A binder for steroid delta-isomerase has to solve a problem of mixed chemistry. The site is largely a β-sheet face where nonpolar side chains lie among charged ones, and covering it displaces water from both kinds.

Target sequence: MESIHCPPFAALVQRQLDAYNAHDAGAFAACFSADVRCQRHPDDAPFLLGREALQAFYARERFVHAALHAHLAHRIDLGARVIDHERVVGLPGGPREVVAIYQQGTDGLIGRVWFVAPA

Starting minibinder, 64 residues: SYLEQLAAILANGDNVSDAELERAQELAQAILIQYYRENGLDLERARRFDAEGNFGDFGPRRSQ

Predicted structure:
């Protein structure tokens, strides 16, 4: 019997970050559920709904910036939830700090993301 | 600490309520504010810059 290996959710979150830093929109989007919801504090509604919208947004608004890079400062691995503190450089307006909270979906992919900024 | 409180909320699995998620986001924001202060980063510039709409990093900014 051959084992079917299911990597931990934090490994998937890391794969998403590596794809982000490679500016690879297809590999990035593949880490998320088809119905992924991304929202930013304090907004009550998501600003991105669905893998297709997420891929298009990051391709057009993020990965066009050749110097874009998210430095992982700290990670808390809670199994089906991962909390990342990132310092993002390479966007207009200069460096910024963000916390991303990732929730594993029922399909094993990233199903929800909450973004938090210092202000 | 804020970090311990944040981890405790989010470790409750599928039963995390909307109110608990809001509290987790508030704790994450408090952690970031503390990080800015400890590292001498300009928190007031970050707040003013974001409030003026100069930061479109998390949402679309439409001119159309």
């Amino acid at each position: 019997m051959e084992s079917i290996h299911c990597p931990p959710f934090a490994a998937l979150v890391q794969r998403q970050l590596d794809a982000y830093n490679a500016h690879d929109a297809g590999a990035f989007a593949a880490c998320f559920s088809a119905d992924v919801r991304c929202q930013r504090h304090p907004d009550d509604a998501p600003f991105l709904l669905g893998r297709e919208a997420l891929q298009a947004f990051y391709a057009r608004e993020r990965f066009v910036h050749a110097a874009l890079h998210a430095h992982l400062a700290h990670r808390i691995d809670l199994g089906a939830r991962v909390i990342d503190h990132e310092r993002v450089v390479g966007l207009p307006g200069g460096p910024r700090e963000v916390v991303a909270i990732y929730q594993q979906g029922t399909d094993g992919l990233i199903g929800r993301v909450w973004f938090v900024a210092p202000a | 600490s804020y970090l311990e409180q944040l981890a405790a909320i989010l470790a409750n699995g599928d039963n995390v309520s909307d109110a608990e998620l809001e509290r987790a986001q508030e704790l994450a924001q408090a952690i970031l504010i503390q990080y800015y202060r400890e590292n001498g980063l300009d928190l007031e510039r970050a707040r003013r810059f974001d409030a003026e709409g100069n930061f479109g990093d998390f949402g679309p900014r439409r001119s159309q």

All structures and outcomes here are computed rather than measured. Mutations are always in the binder, and the residues they contact are always the target's. The starting design is the first running best.

The first mutant combines Val16→Trp, Gln29→Val, Ile33→Leu and Phe49→His. The original residues touch target Arg81, Val116, Pro118 and Gly93, respectively, and Gln29 also hydrogen-bonds to the backbone of target Ala117. In summary, the prediction is a large setback. No reliable pose emerges. Valine cannot make glutamine's side-chain hydrogen bond, one possible cause among several.

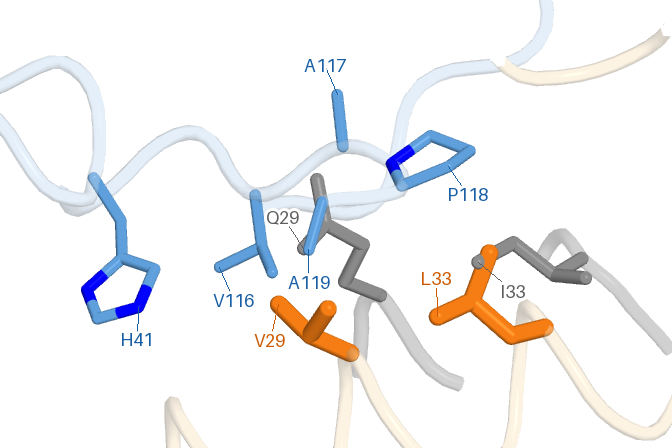
Gln29→Val and Ile33→Leu near target Val116, Ala117 and Pro118, with old side chains gray, new ones orange and target residues blue. The close-ups each come from a single predicted structure, whose polar contacts are dashed; a bond that most other predictions lack is treated as absent in the text.

Leu10→Asp and Ile33→Arg replace a leucine lying against target Arg81, Ile83 and Ile101 and an isoleucine on Pro118. The pair is expected to lower affinity sharply. The binder has no dependable placement, probably because burying charges on nonpolar surfaces is costly.

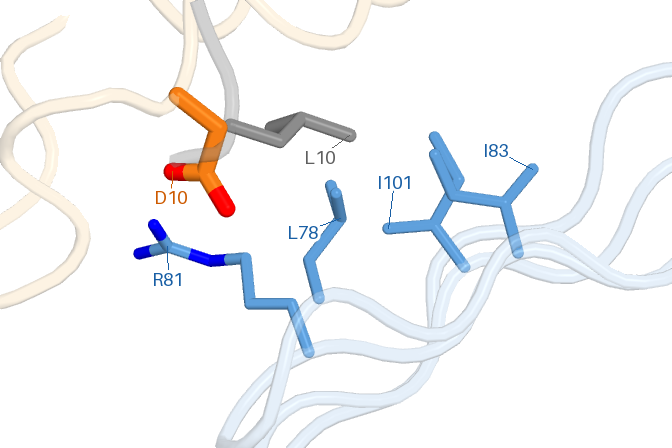
Leu10→Asp, overlaid on the earlier pose, near target Arg81, Ile83 and Ile101.

Glu26→Phe alters a residue grazing target His41, and Tyr35→Lys removes a ring resting on His85 and Glu97. This mutant should, by prediction, bind less tightly than the running best. Its contacts are uncertain, but lysine may substitute poorly for a flat ring, even beside an acid.

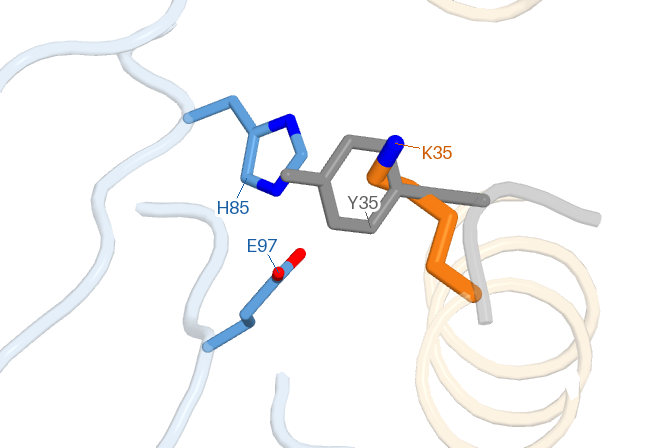
Tyr35→Lys beside target His85 and Glu97.

Val16→Lys changes a contact with target Arg81, while Gln29→Ser shortens the side chain that reaches Ala117. The computed effect is strongly unfavorable, with no settled pose. Lysine may repel the arginine, and serine may fall short of the backbone.

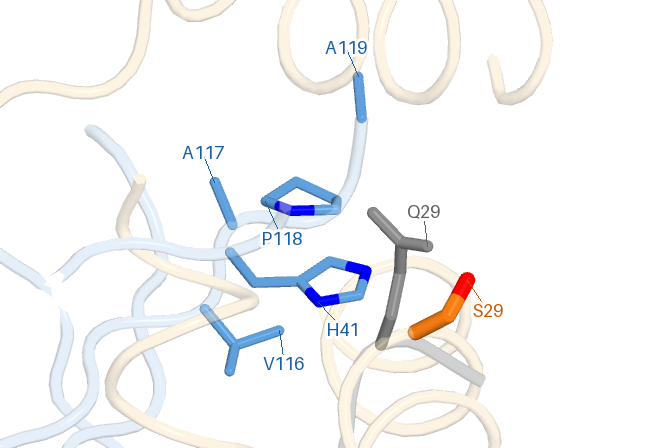
Gln29→Ser, overlaid on the earlier pose, near target Val116, Ala117 and Pro118.

Leu3→Glu and Phe49→Arg replace nonpolar contacts with target Ile76 and Gly93. Upon these mutations, the modelled complex forms far more readily, and this becomes the running best. Glu3 still touches Ile76 and hydrogen-bonds to target His74. Binder Arg49 and Arg45 bond to the backbones of target Pro95 and Gly93, respectively. These bonds plausibly outweigh the like charge that Arg49 brings near target Arg96, though neither mutation can be credited alone.

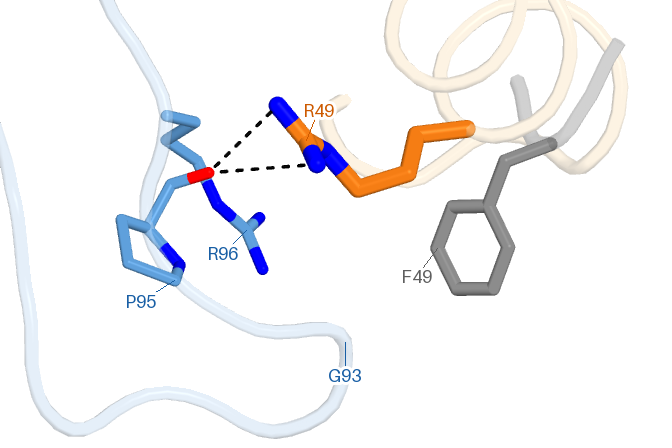
Phe49→Arg beside target Gly93, Pro95 and Arg96.

Ile33→Ala trims the side chain on target Pro118, and Arg45→Asp replaces the donor to Gly93. The predicted result is a large setback. Ala33 only brushes the target, Asp45 makes no lasting contact, and binder Ala28 leaves target Val99 and Val116. Lost packing probably contributes, despite added contacts from binder Gln29.

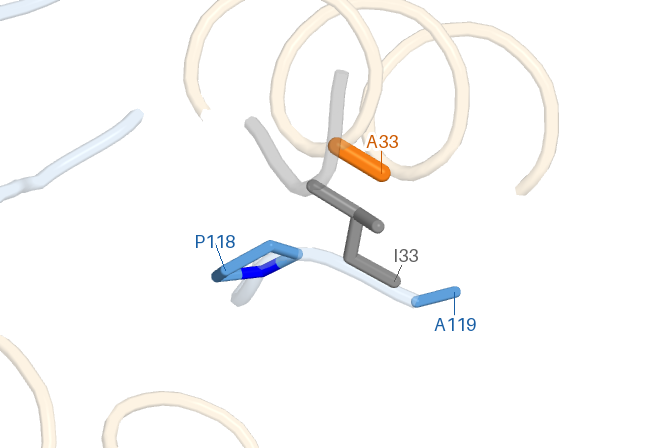
Ile33→Ala near target Pro118 and Ala119.

Ala7→Met, Leu10→Ile, Arg45→Thr and Arg47→Tyr change residues touching target Leu78, Ile83, Gly93 and Ala119, respectively. Together they are expected to reduce affinity greatly. Without a trustworthy pose, crowding along the first helix is only a guess.

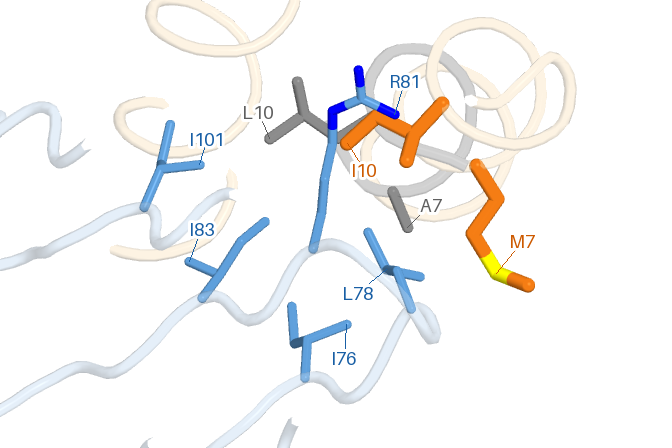
Leu10→Ile and Ala7→Met near target Leu78, Arg81 and Ile83.

Ala28→Ile enlarges a residue facing target Val99 and Val116, and Tyr35→Arg replaces the ring on His85 and Glu97. The mutant is predicted to bind far less tightly than the running best. No clear arrangement results, perhaps because isoleucine holds the helix off the sheet or because the ring is missed.

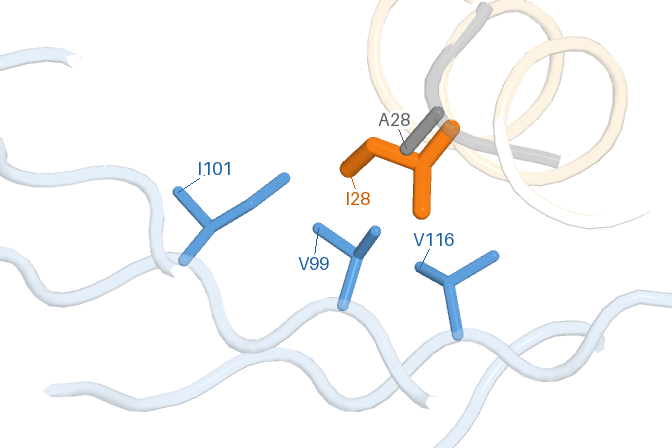
Ala28→Ile, overlaid on the earlier pose, near target Val99, Ile101 and Val116.

Glu26→Tyr and Gly56→Asp alter a residue skimming target His41 and one with no regular partner. The prediction shows essentially no effect, and neither is carried forward. Tyr26 lies against His41, and Asp56 forms a salt bridge with target Arg40. Such contacts may only repay the cost of displacing water.

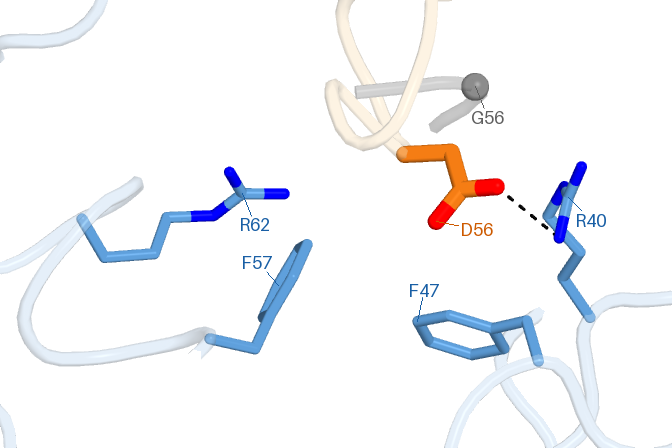
Gly56→Asp near target Arg40 and Phe47.

Gln29→Val removes the amide bonded to target Ala117, and Arg47→Asp reverses a charge beside Ala119. With both, the modelled complex forms much less readily, and its geometry is unresolved. The missing backbone bond is again a suspect, although the charge reversal may also matter.

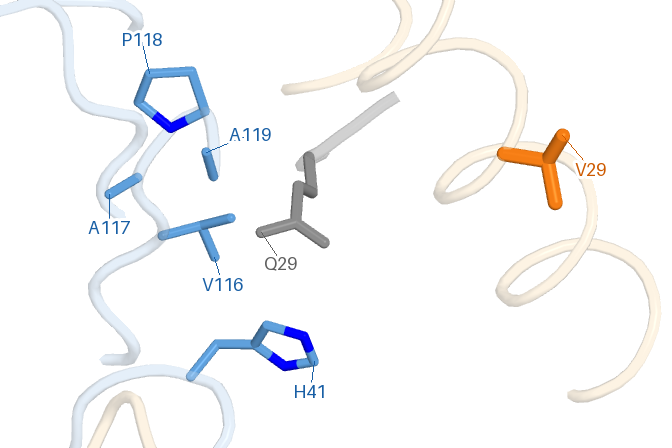
Gln29→Val, overlaid on the earlier pose, near target Val116, Ala117 and Pro118.

The next mutant carries Glu22→Gly, Leu32→Val, Asn54→Glu and Asp57→Glu. Leu32 nestles among target His85, Glu97, Val98, Val99, Ala117 and Pro118, while the others lie near target Asp44, Arg96 and Arg62, respectively. Overall, this is a large predicted setback. The binder shifts and Glu57 gains a salt bridge to target Arg62, but Val32 reaches only Val99 and Pro118. Gains at the edge apparently cannot replace central packing.

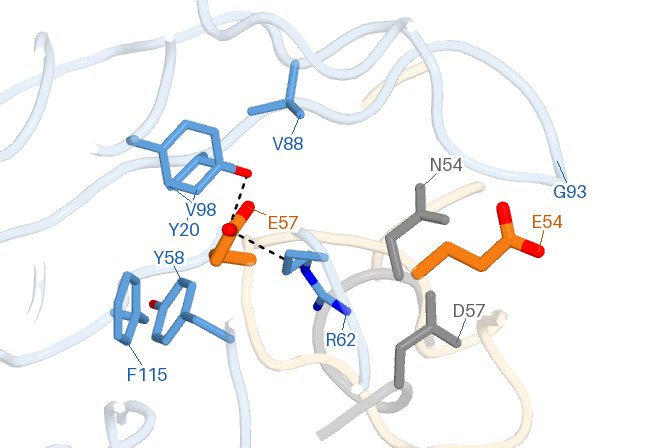
Asp57→Glu and Asn54→Glu near target Tyr20, Arg62 and Phe115, with the old binder overlaid on the new pose.

Ile31→His changes a residue with no persistent contact, and Asp50→Ala changes one touching target Ala119. The pair is expected to raise affinity and becomes the running best. His31 hydrogen-bonds to target His85 and Ala50 stays on Ala119, although binder Arg45 loses its bond and Leu10 loses target Ile101. The new histidine bond may help, as may removal of the acid.

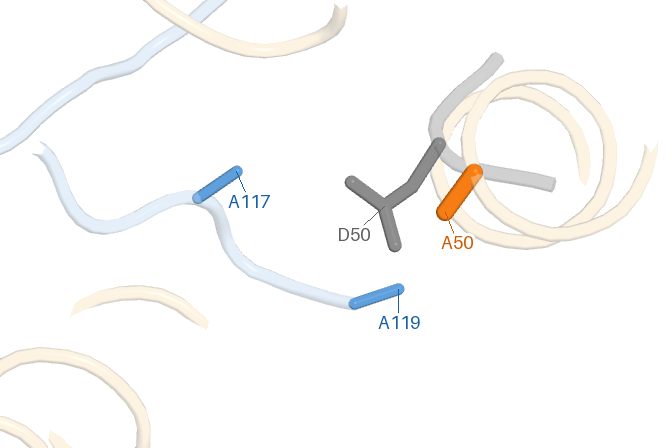
Asp50→Ala beside target Ala117 and Ala119.

Ala28→Gln and Leu32→Trp enlarge two residues that meet target Val99. This mutant should bind far less tightly than the running best, according to the prediction. It finds no convincing pose, suggesting that there is little spare room between helix and sheet.

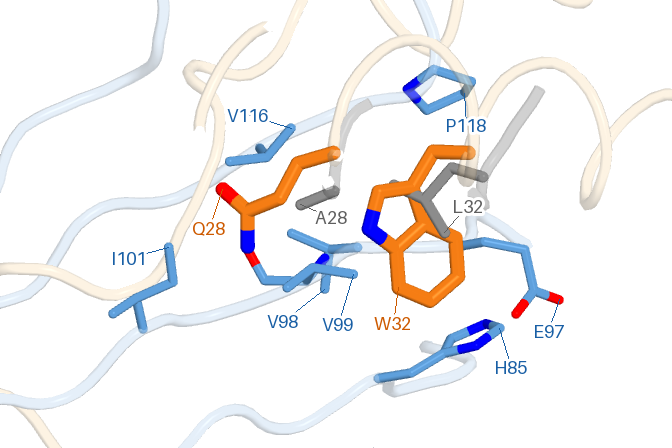
Leu32→Trp and Ala28→Gln, overlaid on the earlier pose, near target Val99, Val116 and Pro118.

Glu3→Lys, Leu10→Phe, Leu32→Ile and Leu41→Pro alter contacts with target His74, Ile83, Val99 and Glu97, respectively. The computed effect is strongly unfavorable. The new contacts cannot be assigned, but reshaping the leucines could spoil their fit, and proline could distort the loop.

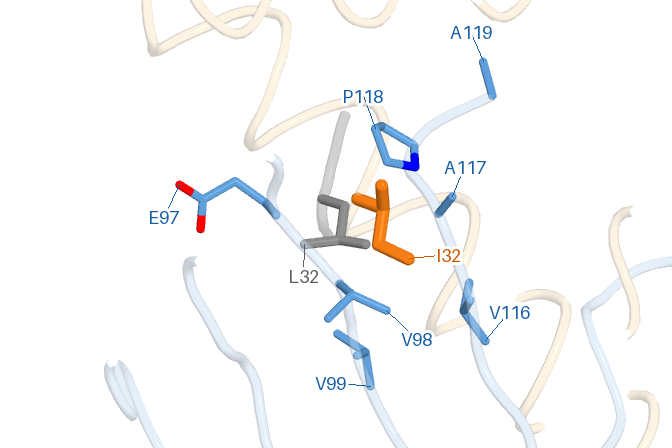
Leu32→Ile, overlaid on the earlier pose, near target Val98, Val99 and Pro118.

Tyr2→Phe, Gln29→Met, Pro60→Ala and Gln64→Arg come next. Tyr2 touches target Ile76, Pro60 grazes Arg62 and Arg96, and the glutamines bond to Ala117 and Glu86, respectively. Upon mutation, the predicted complex forms far less readily. Its structure is uncertain, though losing either glutamine's hydrogen bond could contribute.

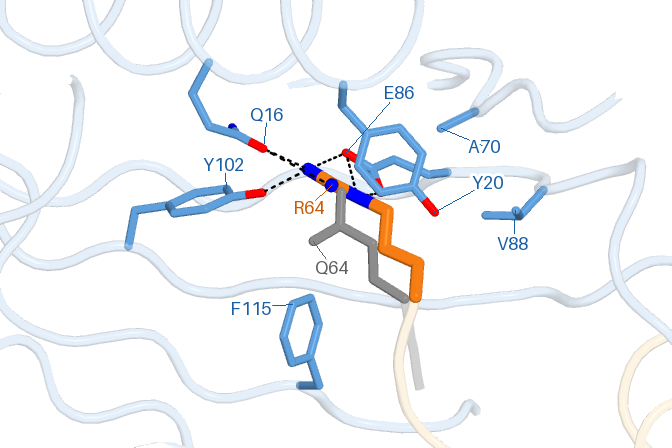
Gln64→Arg near target Tyr20, Glu86 and Phe115.

Ala7→Phe, Glu26→Leu, Gly59→His and Arg62→Ile are made together. Ala7 touches target Leu78, Glu26 skims His41, Gly59 has no stable partner, and binder Arg62 bonds to the His41 backbone. In sum, the prediction is a severe setback. With no credible pose, the contacts leave the cause unexplained.

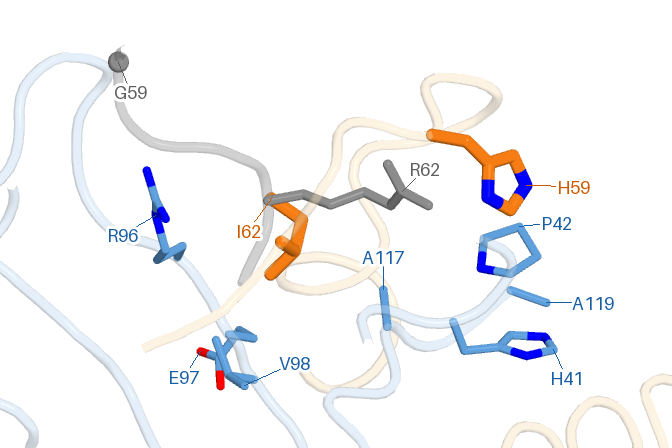
Arg62→Ile and Gly59→His near target His41, Arg96 and Ala117.

Glu3→Lys, Ala28→Gly, Tyr35→Arg and Arg61→Ser replace partners of target His74, Val99, His85 and Arg96, respectively. They are expected to lower affinity steeply. The binder cannot be placed reliably, possibly because glycine loosens the central helix while the tyrosine's packing is also lost.

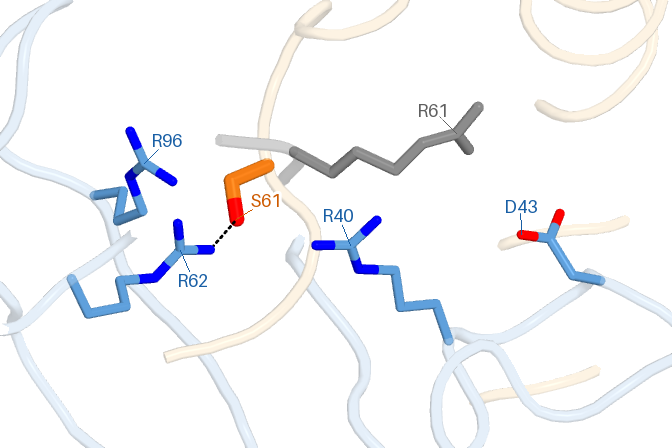
Arg61→Ser near target Arg40, Asp43, Arg62 and Arg96.

Glu3→Leu, Leu6→Ala, Leu21→Met and Ala50→Glu change residues contacting target His74, Ile83, Trp114 and Ala119, respectively. The predicted effect is favorable, and all four are kept. In a shifted pose, Leu3 spans target Ile76 and Ile83, Ala6 scarcely reaches Ile83, Met21 stays on Trp114, and Glu50 meets Ala117. Binder Leu10 regains target Ile101, and binder Arg45 again bonds to Gly93. The first helix may simply sit better, but no single mutation is isolated.

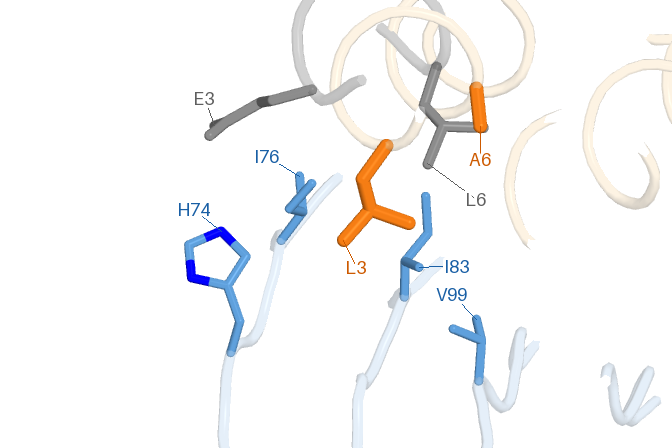
Glu3→Leu and Leu6→Ala near target His74, Ile76 and Ile83, with the old binder overlaid on the new pose.

This mutant ranks highest in the series, with predicted binding far better than that of the starting design. It differs from the start by Leu6→Ala, Leu21→Met, Ile31→His, Phe49→Arg and Asp50→Glu.

Its sequence: SYLEQAAAILANGDNVSDAEMERAQELAQAHLIQYYRENGLDLERARRREAEGNFGDFGPRRSQ

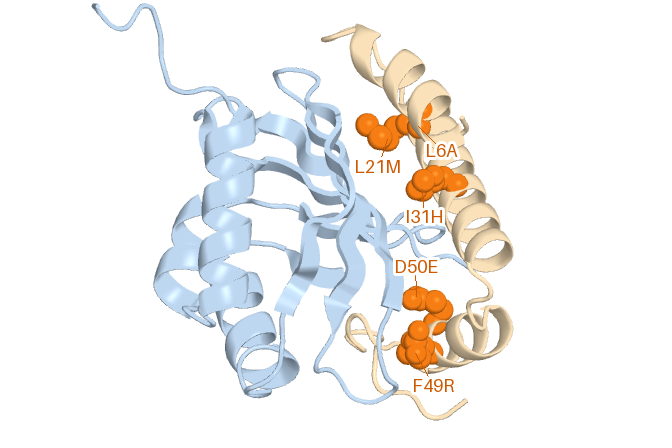
The whole final complex, with the target pale blue, the binder pale orange and side chains that differ from the start as orange spheres.

The predictions favor a binder with a closely fitted nonpolar center: Leu10 against target Ile83 and Ile101, a small Ala28 over target Val99 and Val116, Leu32 between target Val99 and Pro118, and Ile33 on that same proline. Around this center they favor the ring of binder Tyr35 and polar side chains that can reach a partner, namely Gln29 to the backbone of target Ala117, His31 to target His85, and Arg45 and Arg49 to the backbone of the target's Gly93–Pro95 loop. Binder positions 3 and 50 are more permissive, appearing in improved designs as either acidic or nonpolar residues.

Because the mutations come in groups, each preference is an inference. With that caution, the predictions argue against putting charges in the nonpolar center, changing the size or branching of binder positions 10, 28 and 32, replacing Gln29 or Tyr35, and giving up central packing for a salt bridge at the edge.